The target was a thioredoxin domain-containing protein from Aureispira.

Target sequence: MENIKKTHRIKGFDVKTTKGTNIKFGEGSDKPTLLVLFTTWCSSCLEATPAISNKFKHLKDKINIVGIGREHNAAELEEWSNKEGLSYDLVEDPTRELFHEFANLHVPRMYLINTDGNVTYQDVNWHPLMLEDMEEAINKVLKE

Starting minibinder: NLKERRQVVNMFLDVFEEFVEWAIEEGDAETAEKFVKEFKEFNFDDLLNGKASEEEWEEFVRFVRRFKKSEAYKVWLNAQ

Predicted starting complex, target first:
């Protein structure tokens, strides 16, 4: 039983959103975090980011929903988010510095991180069945 | 719908190909071979073109989910 959960632990991150507010996720955070790493020129990202936002925006009081725009500045992310009607808390990453804390390759990337910093769901790329898998993982985290 | 099913198949094929290449290079060819044997049981032309039965589709979805829950897949994800 000890080997059924290999957990990647995420340190506490204190980040400023594109709106100038502060969010903490990872170890020591107040709420679980659904983290999405993306670019606006990746075709899978363009499908994934609105789908995830629409599916889970009703949970914003219970989880953080954070989008890290790899190779984007805050102004670009705000413009894109307003155009698409997204509900993410957005964080700029113009130099890939934040992206590289998690990975070297692939967008979109999704992580579900609990308040102890444990990754309880992760995946790369996009297909529609992932929404069901993400929802199941979120429900489990909220019961903890 | 067929469009969504094609998305599942195409994204799985891309991820699975990268996983197998990685597993062979990193010395875990035995694990890769086990998944490749299961992979070969599916008719991807039928899955992509709407010719697969509902039973065949559901078996494919179960295989994808087992693969993504495997320790080998998690190790691959963390190595990317």
């Amino acid at each position: 039983m000890e080997n059924i959960k290999k957990t990647h632990r995420i340190k506490g991150f204190d980040v400023k959103t594109t709106k100038g507010t502060n969010i903490k996720f990872g170890e020591g955070s107040d709420k679980p975090t659904l983290l999405v790493l993306f670019t606006t020129w990746c075709s899978s990202c363009l499908e994934a980011t609105p789908a995830i936002s629409n599916k889970f925006k009703h949970l914003k009081d219970k989880i953080n929903i954070v989008g890290i725009g790899r190779e984007h500045n805050a102004a670009e992310l705000e413009e894109w988010s307003n155009k698409e009607g997204l509900s993410y808390d957005l964080v700029e990453d113009p130099t890939r510095e934040l992206f590289h804390e998690f990975a070297n390759l692939h967008v979109p990337r999704m992580y579900l991180i609990n308040t102890d910093g444990n990754v309880t769901y992760q995946d790369v790329n996009w297909h529609p069945l992932m929404l069901e898998d993400m929802e199941e993982a979120i429900n489990k985290v909220l019961k903890e | 719908n067929l469009k969504e099913r094609r998305q599942v198949v195409n994204m799985f094929l891309d991820v699975f190909e990268e996983f197998v290449e990685w597993a062979i290079e990193e010395g875990d060819a035995e694990t890769a071979e086990k998944f490749v044997k299961e992979f070969k049981e599916f008719n991807f032309d039928d899955l992509l073109n709407g010719k697969a039965s509902e039973e065949e589709w559901e078996e494919f979805v179960r295989f994808v989910r087992r693969f993504k829950k495997s320790e080998a897949y998690k190790v691959w994800l963390n190595a990317q």

No binding was measured, and every structure and effect described here is a prediction.

The first mutant, M11L/V15H, altered binder helix 1, where M11 lay against target N125, W126 and H127 and V15 only grazed N125. It was predicted to bind far more weakly than the starting design and could not be placed reliably on the target. Leucine may have lacked methionine's reach, although the histidine could also have been responsible.

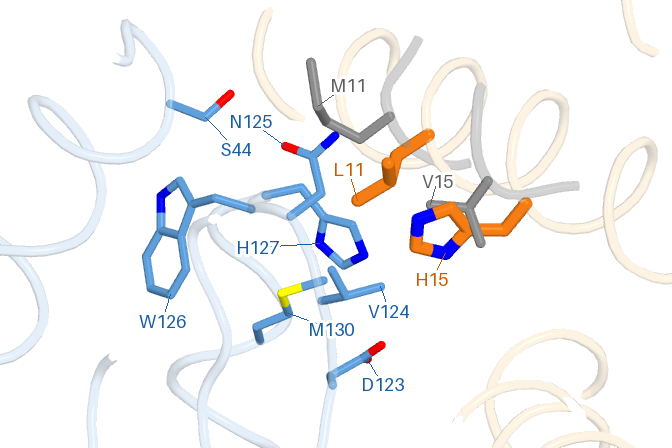
M11L/V15H near target S44, D123 to H127 and M130, with old side chains gray, new ones orange and target residues blue. Each close-up shows one of several predicted models, with close polar atoms joined by dashes; the text goes by what most predictions agree on, which may be fewer bonds.

L77S replaced a helix 5 leucine that rested on target Q122, D123 and V124 and hydrogen-bonded through its backbone to R109. This mutant was expected to be a much weaker binder. No dependable complex emerged, probably because a small polar serine could not cover the strand surface that leucine had buried.

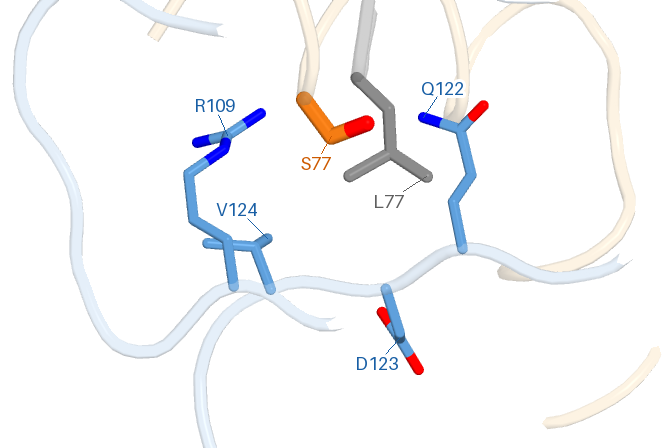
L77S beside target R109, Q122, D123 and V124.

R65Y/K68R/E71Q/L77I changed that leucine along with three charged residues: R65 formed salt bridges to target E132 and D133, K68 engaged target D123 and H127, and E71 touched target K6. It was predicted to bind much more weakly. Its placement was uncertain, and losing the arginine's charge opposite two acids was only one plausible cause.

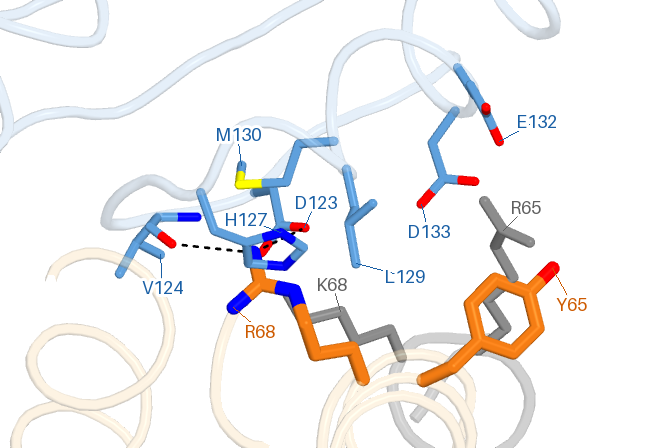
K68R and R65Y near target D123, H127, E132 and D133.

V75E put an acid at a helix 5 position with no persistent target contact. Predicted binding was about the same, and the parent sequence was kept. The glutamate found no steady partner either.

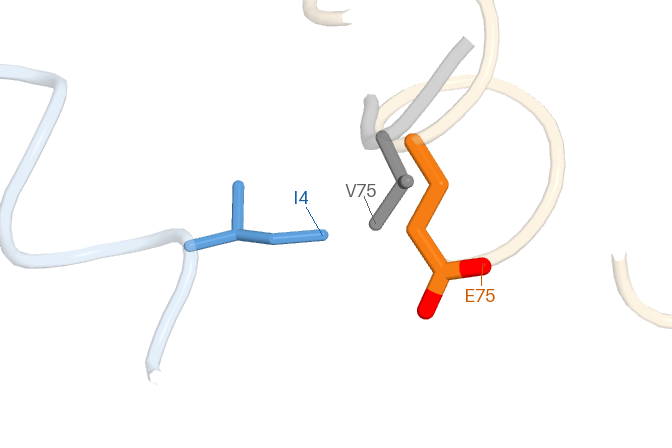
V75E near target I4.

M11R/E71D/Y73Q/L77V revisited M11, E71 and L77 and also replaced Y73, which leaned on target D123 and hydrogen-bonded to it. A far weaker binder was expected. There was no trustworthy pose to inspect, but disturbing the packing on helices 1 and 5 together may have loosened the hold on target Q122 to H127.

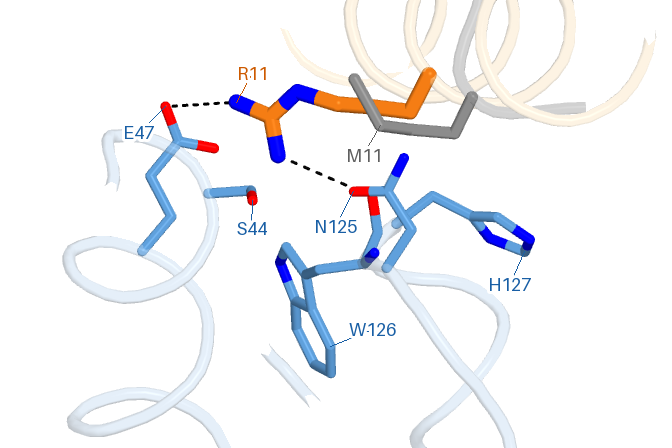
M11R near target S44, E47 and N125 to H127.

In V8N/E71Q, the original valine had lain against target H127 and L129, and the glutamate against target K6. The mutant was predicted to bind far more weakly, with no well-defined binding mode. A polar amide probably suited the surface around target L129 poorly, though E71Q was never tested alone.

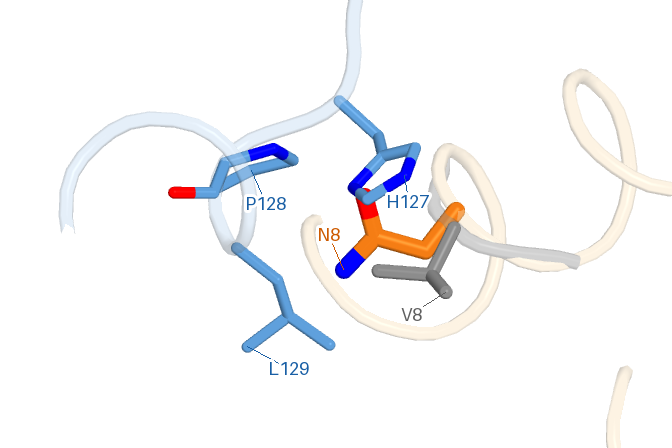
V8N laid onto the parent's pose, beside target H127, P128 and L129.

M11F exchanged the methionine over target N125 to H127 for an aromatic ring. It was predicted to bind more tightly and became the parent sequence. F11 kept target N125 and H127, gave up W126 and reached M130, while binder K68 lost its packing against target D123 but gained a salt bridge to D133. A broad, rigid ring probably covered this patch better than a flexible chain.

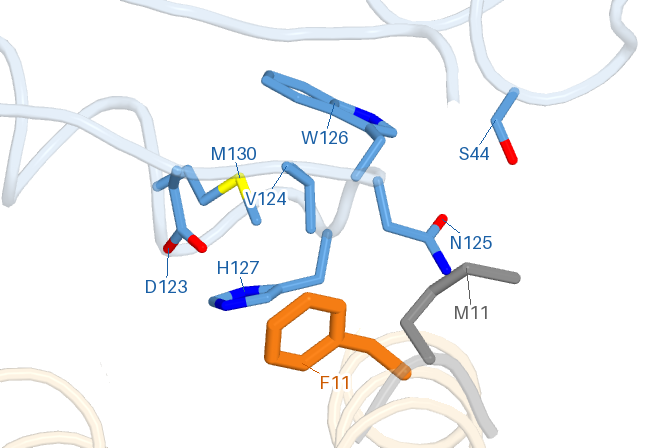
M11F near target D123 to H127 and M130.

Q7D/F11L replaced the new ring and the glutamine that hydrogen-bonded to target E47 and touched P128. This was expected to be a much weaker binder, and no reliable complex was obtained. Aspartate may have been repelled by target E47, and leucine may again have covered too little at binder position 11.

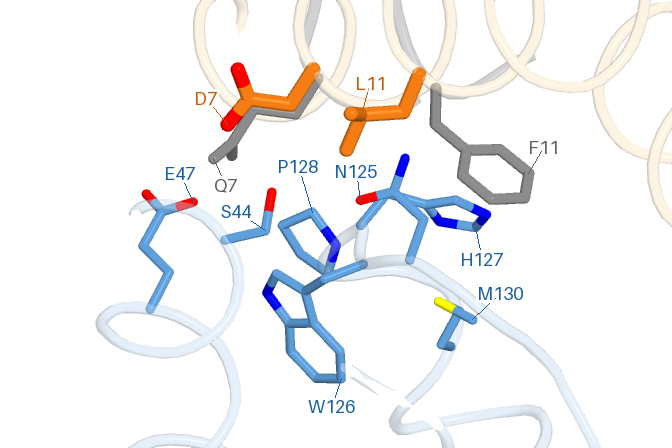
F11L and Q7D near target E47, N125 to P128 and M130.

F11W/Q80S enlarged the ring and shortened the binder's C-terminal residue, which touched target H106 and paired its backbone with N104 and L105. The mutant was predicted to bind more tightly, and both changes were carried forward. W11 covered target N125, W126, H127 and M130 and hydrogen-bonded to the backbone of V124, presumably through its indole NH. S80 retained the backbone pairing and added backbone and side-chain hydrogen bonds to target R109. Either change, or both, could have supplied the gain.

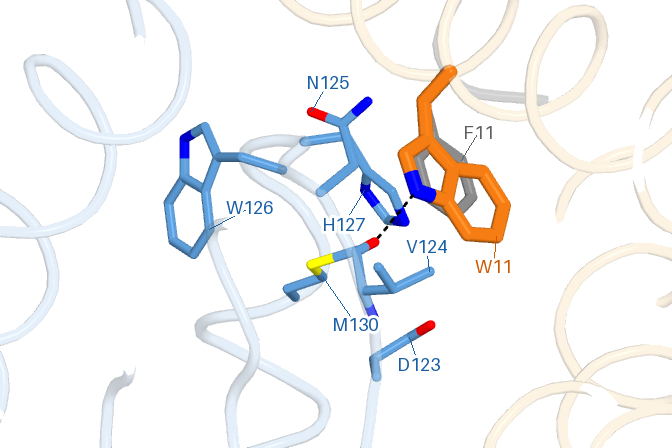
F11W beside target D123 to H127 and M130.

V15I/E18D/E41K/N78D affected two hydrogen bonds, from E18 to target H106 and from N78 to target Q122. V15 only brushed target V124, and E41 had no steady partner. A weaker binder than the parent sequence was expected. D18 lost contact, perhaps being too short, and D78 switched to target T7 and H8, while I15 and K41 added no contacts.

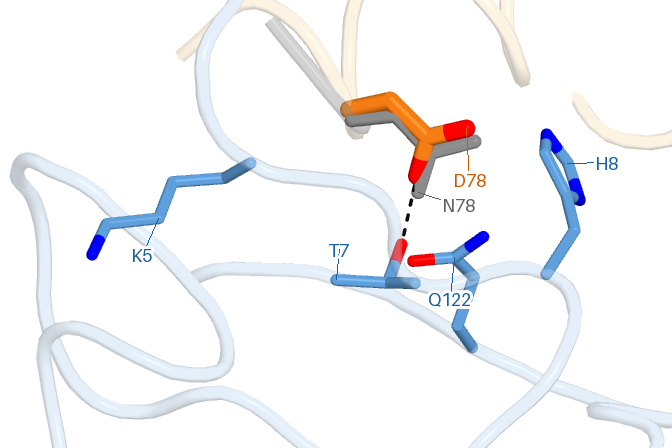
N78D among target K5, T7, H8 and Q122.

E4P/E18Q/Y73H/A79K changed residues that met target P128, H106, D123 and, marginally, N104, respectively. It was predicted to bind much more weakly. Q18 preserved its hydrogen bond and K79 stayed peripheral, but P4 scarcely reached target P128 and H73 no longer held D123. Those losses, possibly with proline distorting binder helix 1, were the likeliest causes.

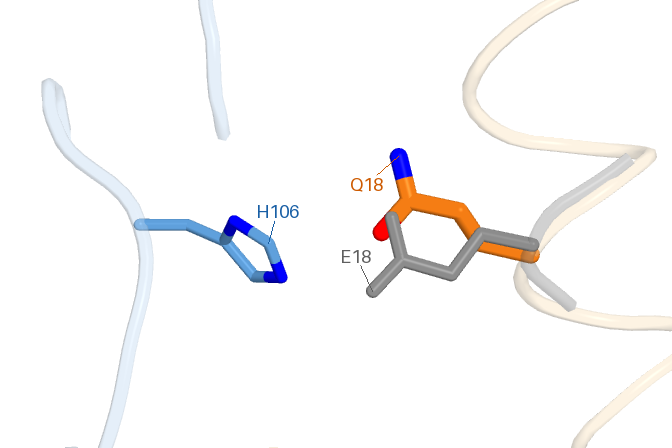
E18Q beside target H106.

E4D/R65A/L77E/S80Q altered the binder's contacts with target P128, the E132/D133 pair, the Q122 to V124 strand and R109. The result was expected to be a far weaker binder. It could not be positioned with any certainty, plausibly because alanine removed the salt bridges while glutamate brought a like charge close to target D123.

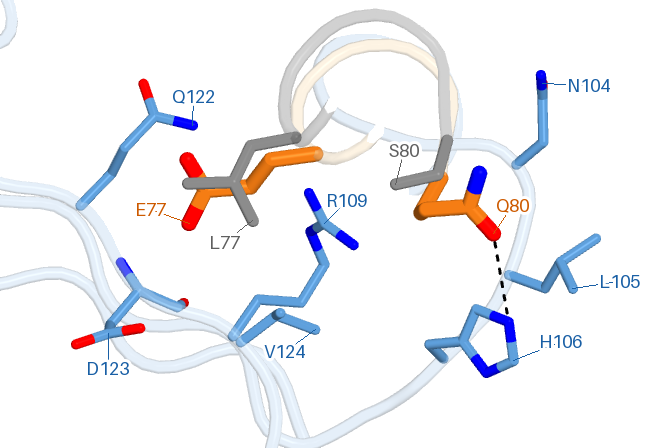
S80Q and L77E near target N104 to H106, R109 and Q122 to V124.

N43D changed a binder loop residue that made no lasting contact with the target. Predicted binding was essentially unchanged, and the parent sequence stayed. The aspartate likewise lay away from the interface.

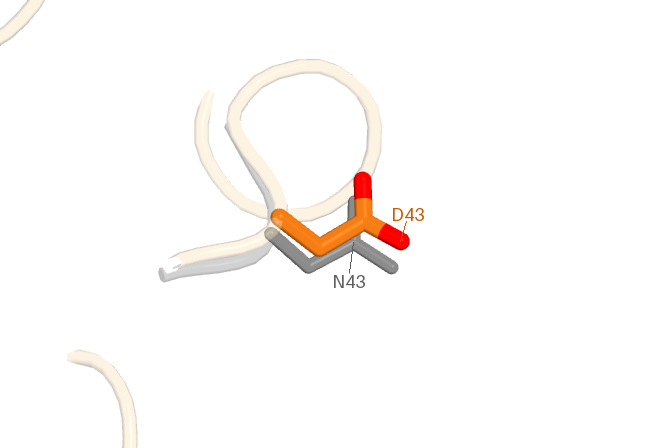
N43D, with no target residue close enough to draw.

In E4L/V61I/R65L/A79T, the old residues had met target P128, L129, the E132/D133 pair and, faintly, N104, respectively. This mutant was predicted to bind more weakly. L4 spanned target P128 and L129 and T79 remained marginal, but I61 and L65 lost contact, and binder E18 and K68 lost their hydrogen bonds to target H106 and H127. The missing polar interactions probably outweighed any extra packing.

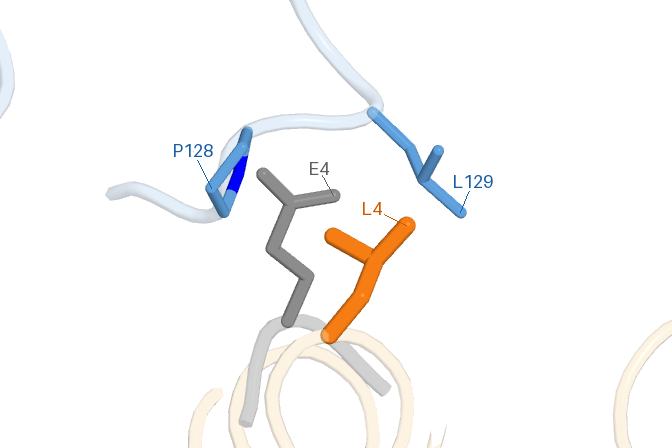
E4L beside target P128 and L129.

E4V/E17P/W22Y/V75F changed the glutamate on target P128 and three residues without steady target contacts. It was expected to be a stronger binder and became the parent sequence. V4 covered target P128 and L129, F75 settled against target I4, and Y22 grazed that same isoleucine. Binder A79 gained a backbone hydrogen bond to target N104, while binder V61 left target L129. The added hydrophobic packing was a likely explanation, though no change was isolated and P17 made no steady contact.

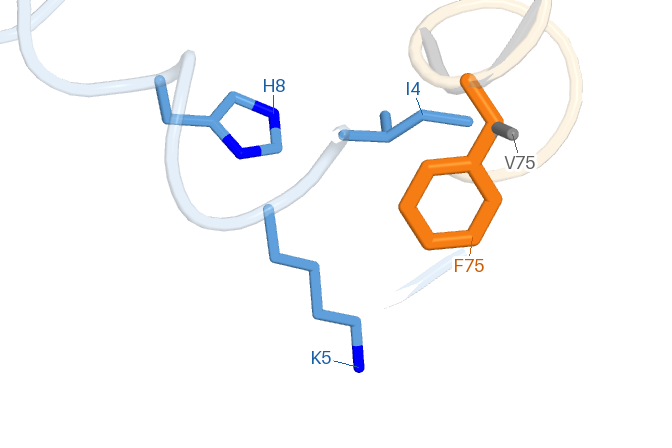
V75F near target I4, K5 and H8.

V4L/W11Q replaced the valine on target P128 and L129 and the tryptophan over target V124 to H127 and M130. It was predicted to bind more weakly. Both new residues kept the same partners, so their contacts alone did not explain this, although glutamine presumably buried less surface than tryptophan. Elsewhere, binder D14 gained a hydrogen bond to target N125, but binder E26, K68 and F75 lost contacts with target M1, H127 and I4, respectively.

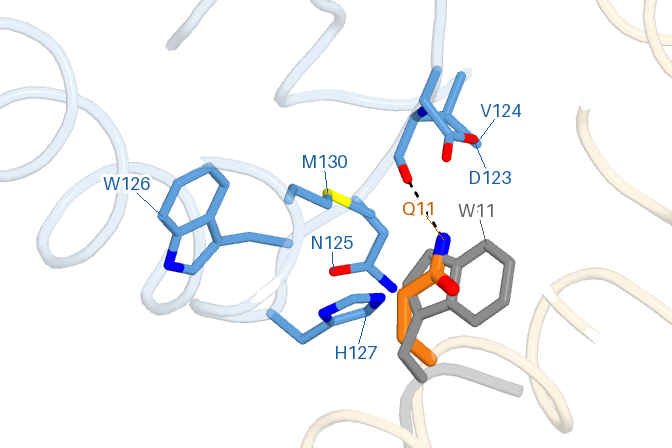
W11Q beside target D123 to H127 and M130.

The best design overall therefore carried E4V/M11W/E17P/W22Y/V75F/Q80S. It was predicted to bind far more tightly than the starting design, with a confidently modelled interface.

Final sequence: NLKVRRQVVNWFLDVFPEFVEYAIEEGDAETAEKFVKEFKEFNFDDLLNGKASEEEWEEFVRFVRRFKKSEAYKFWLNAS

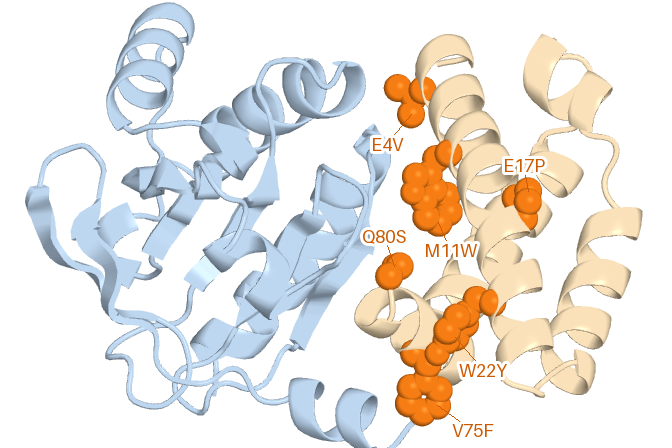
The final complex, with the target pale blue, the binder pale orange and side chains that differ from the start as orange spheres.

The predictions favored a binder that held target Q122 to D133 with both hydrophobic packing and complementary charge. On helix 1, they favored a large aromatic at position 11, where phenylalanine helped on its own and tryptophan also offered a hydrogen bond to the target backbone. Valines at binder positions 4 and 8 covered target H127 to L129, while binder Q7 and E18 supplied polar groups long enough to reach target E47 and H106. On helix 4, basic R65 and K68 matched target E132, D133 and D123. Helix 5 needed the bulk of L77 against the target strand, accompanied by aromatic Y73, W76 and F75 on target D123, V124 and I4. At the binder's end, polar N78 bonded to target H8 and Q122, and the small S80 to target R109.

The clearest thing to avoid was serine in place of binder L77. With less certainty, because the changes came in groups, the predictions also disfavored non-aromatic replacements at binder position 11, a polar residue at 8, aspartate at 7 or 18, and the loss of R65 or Y73.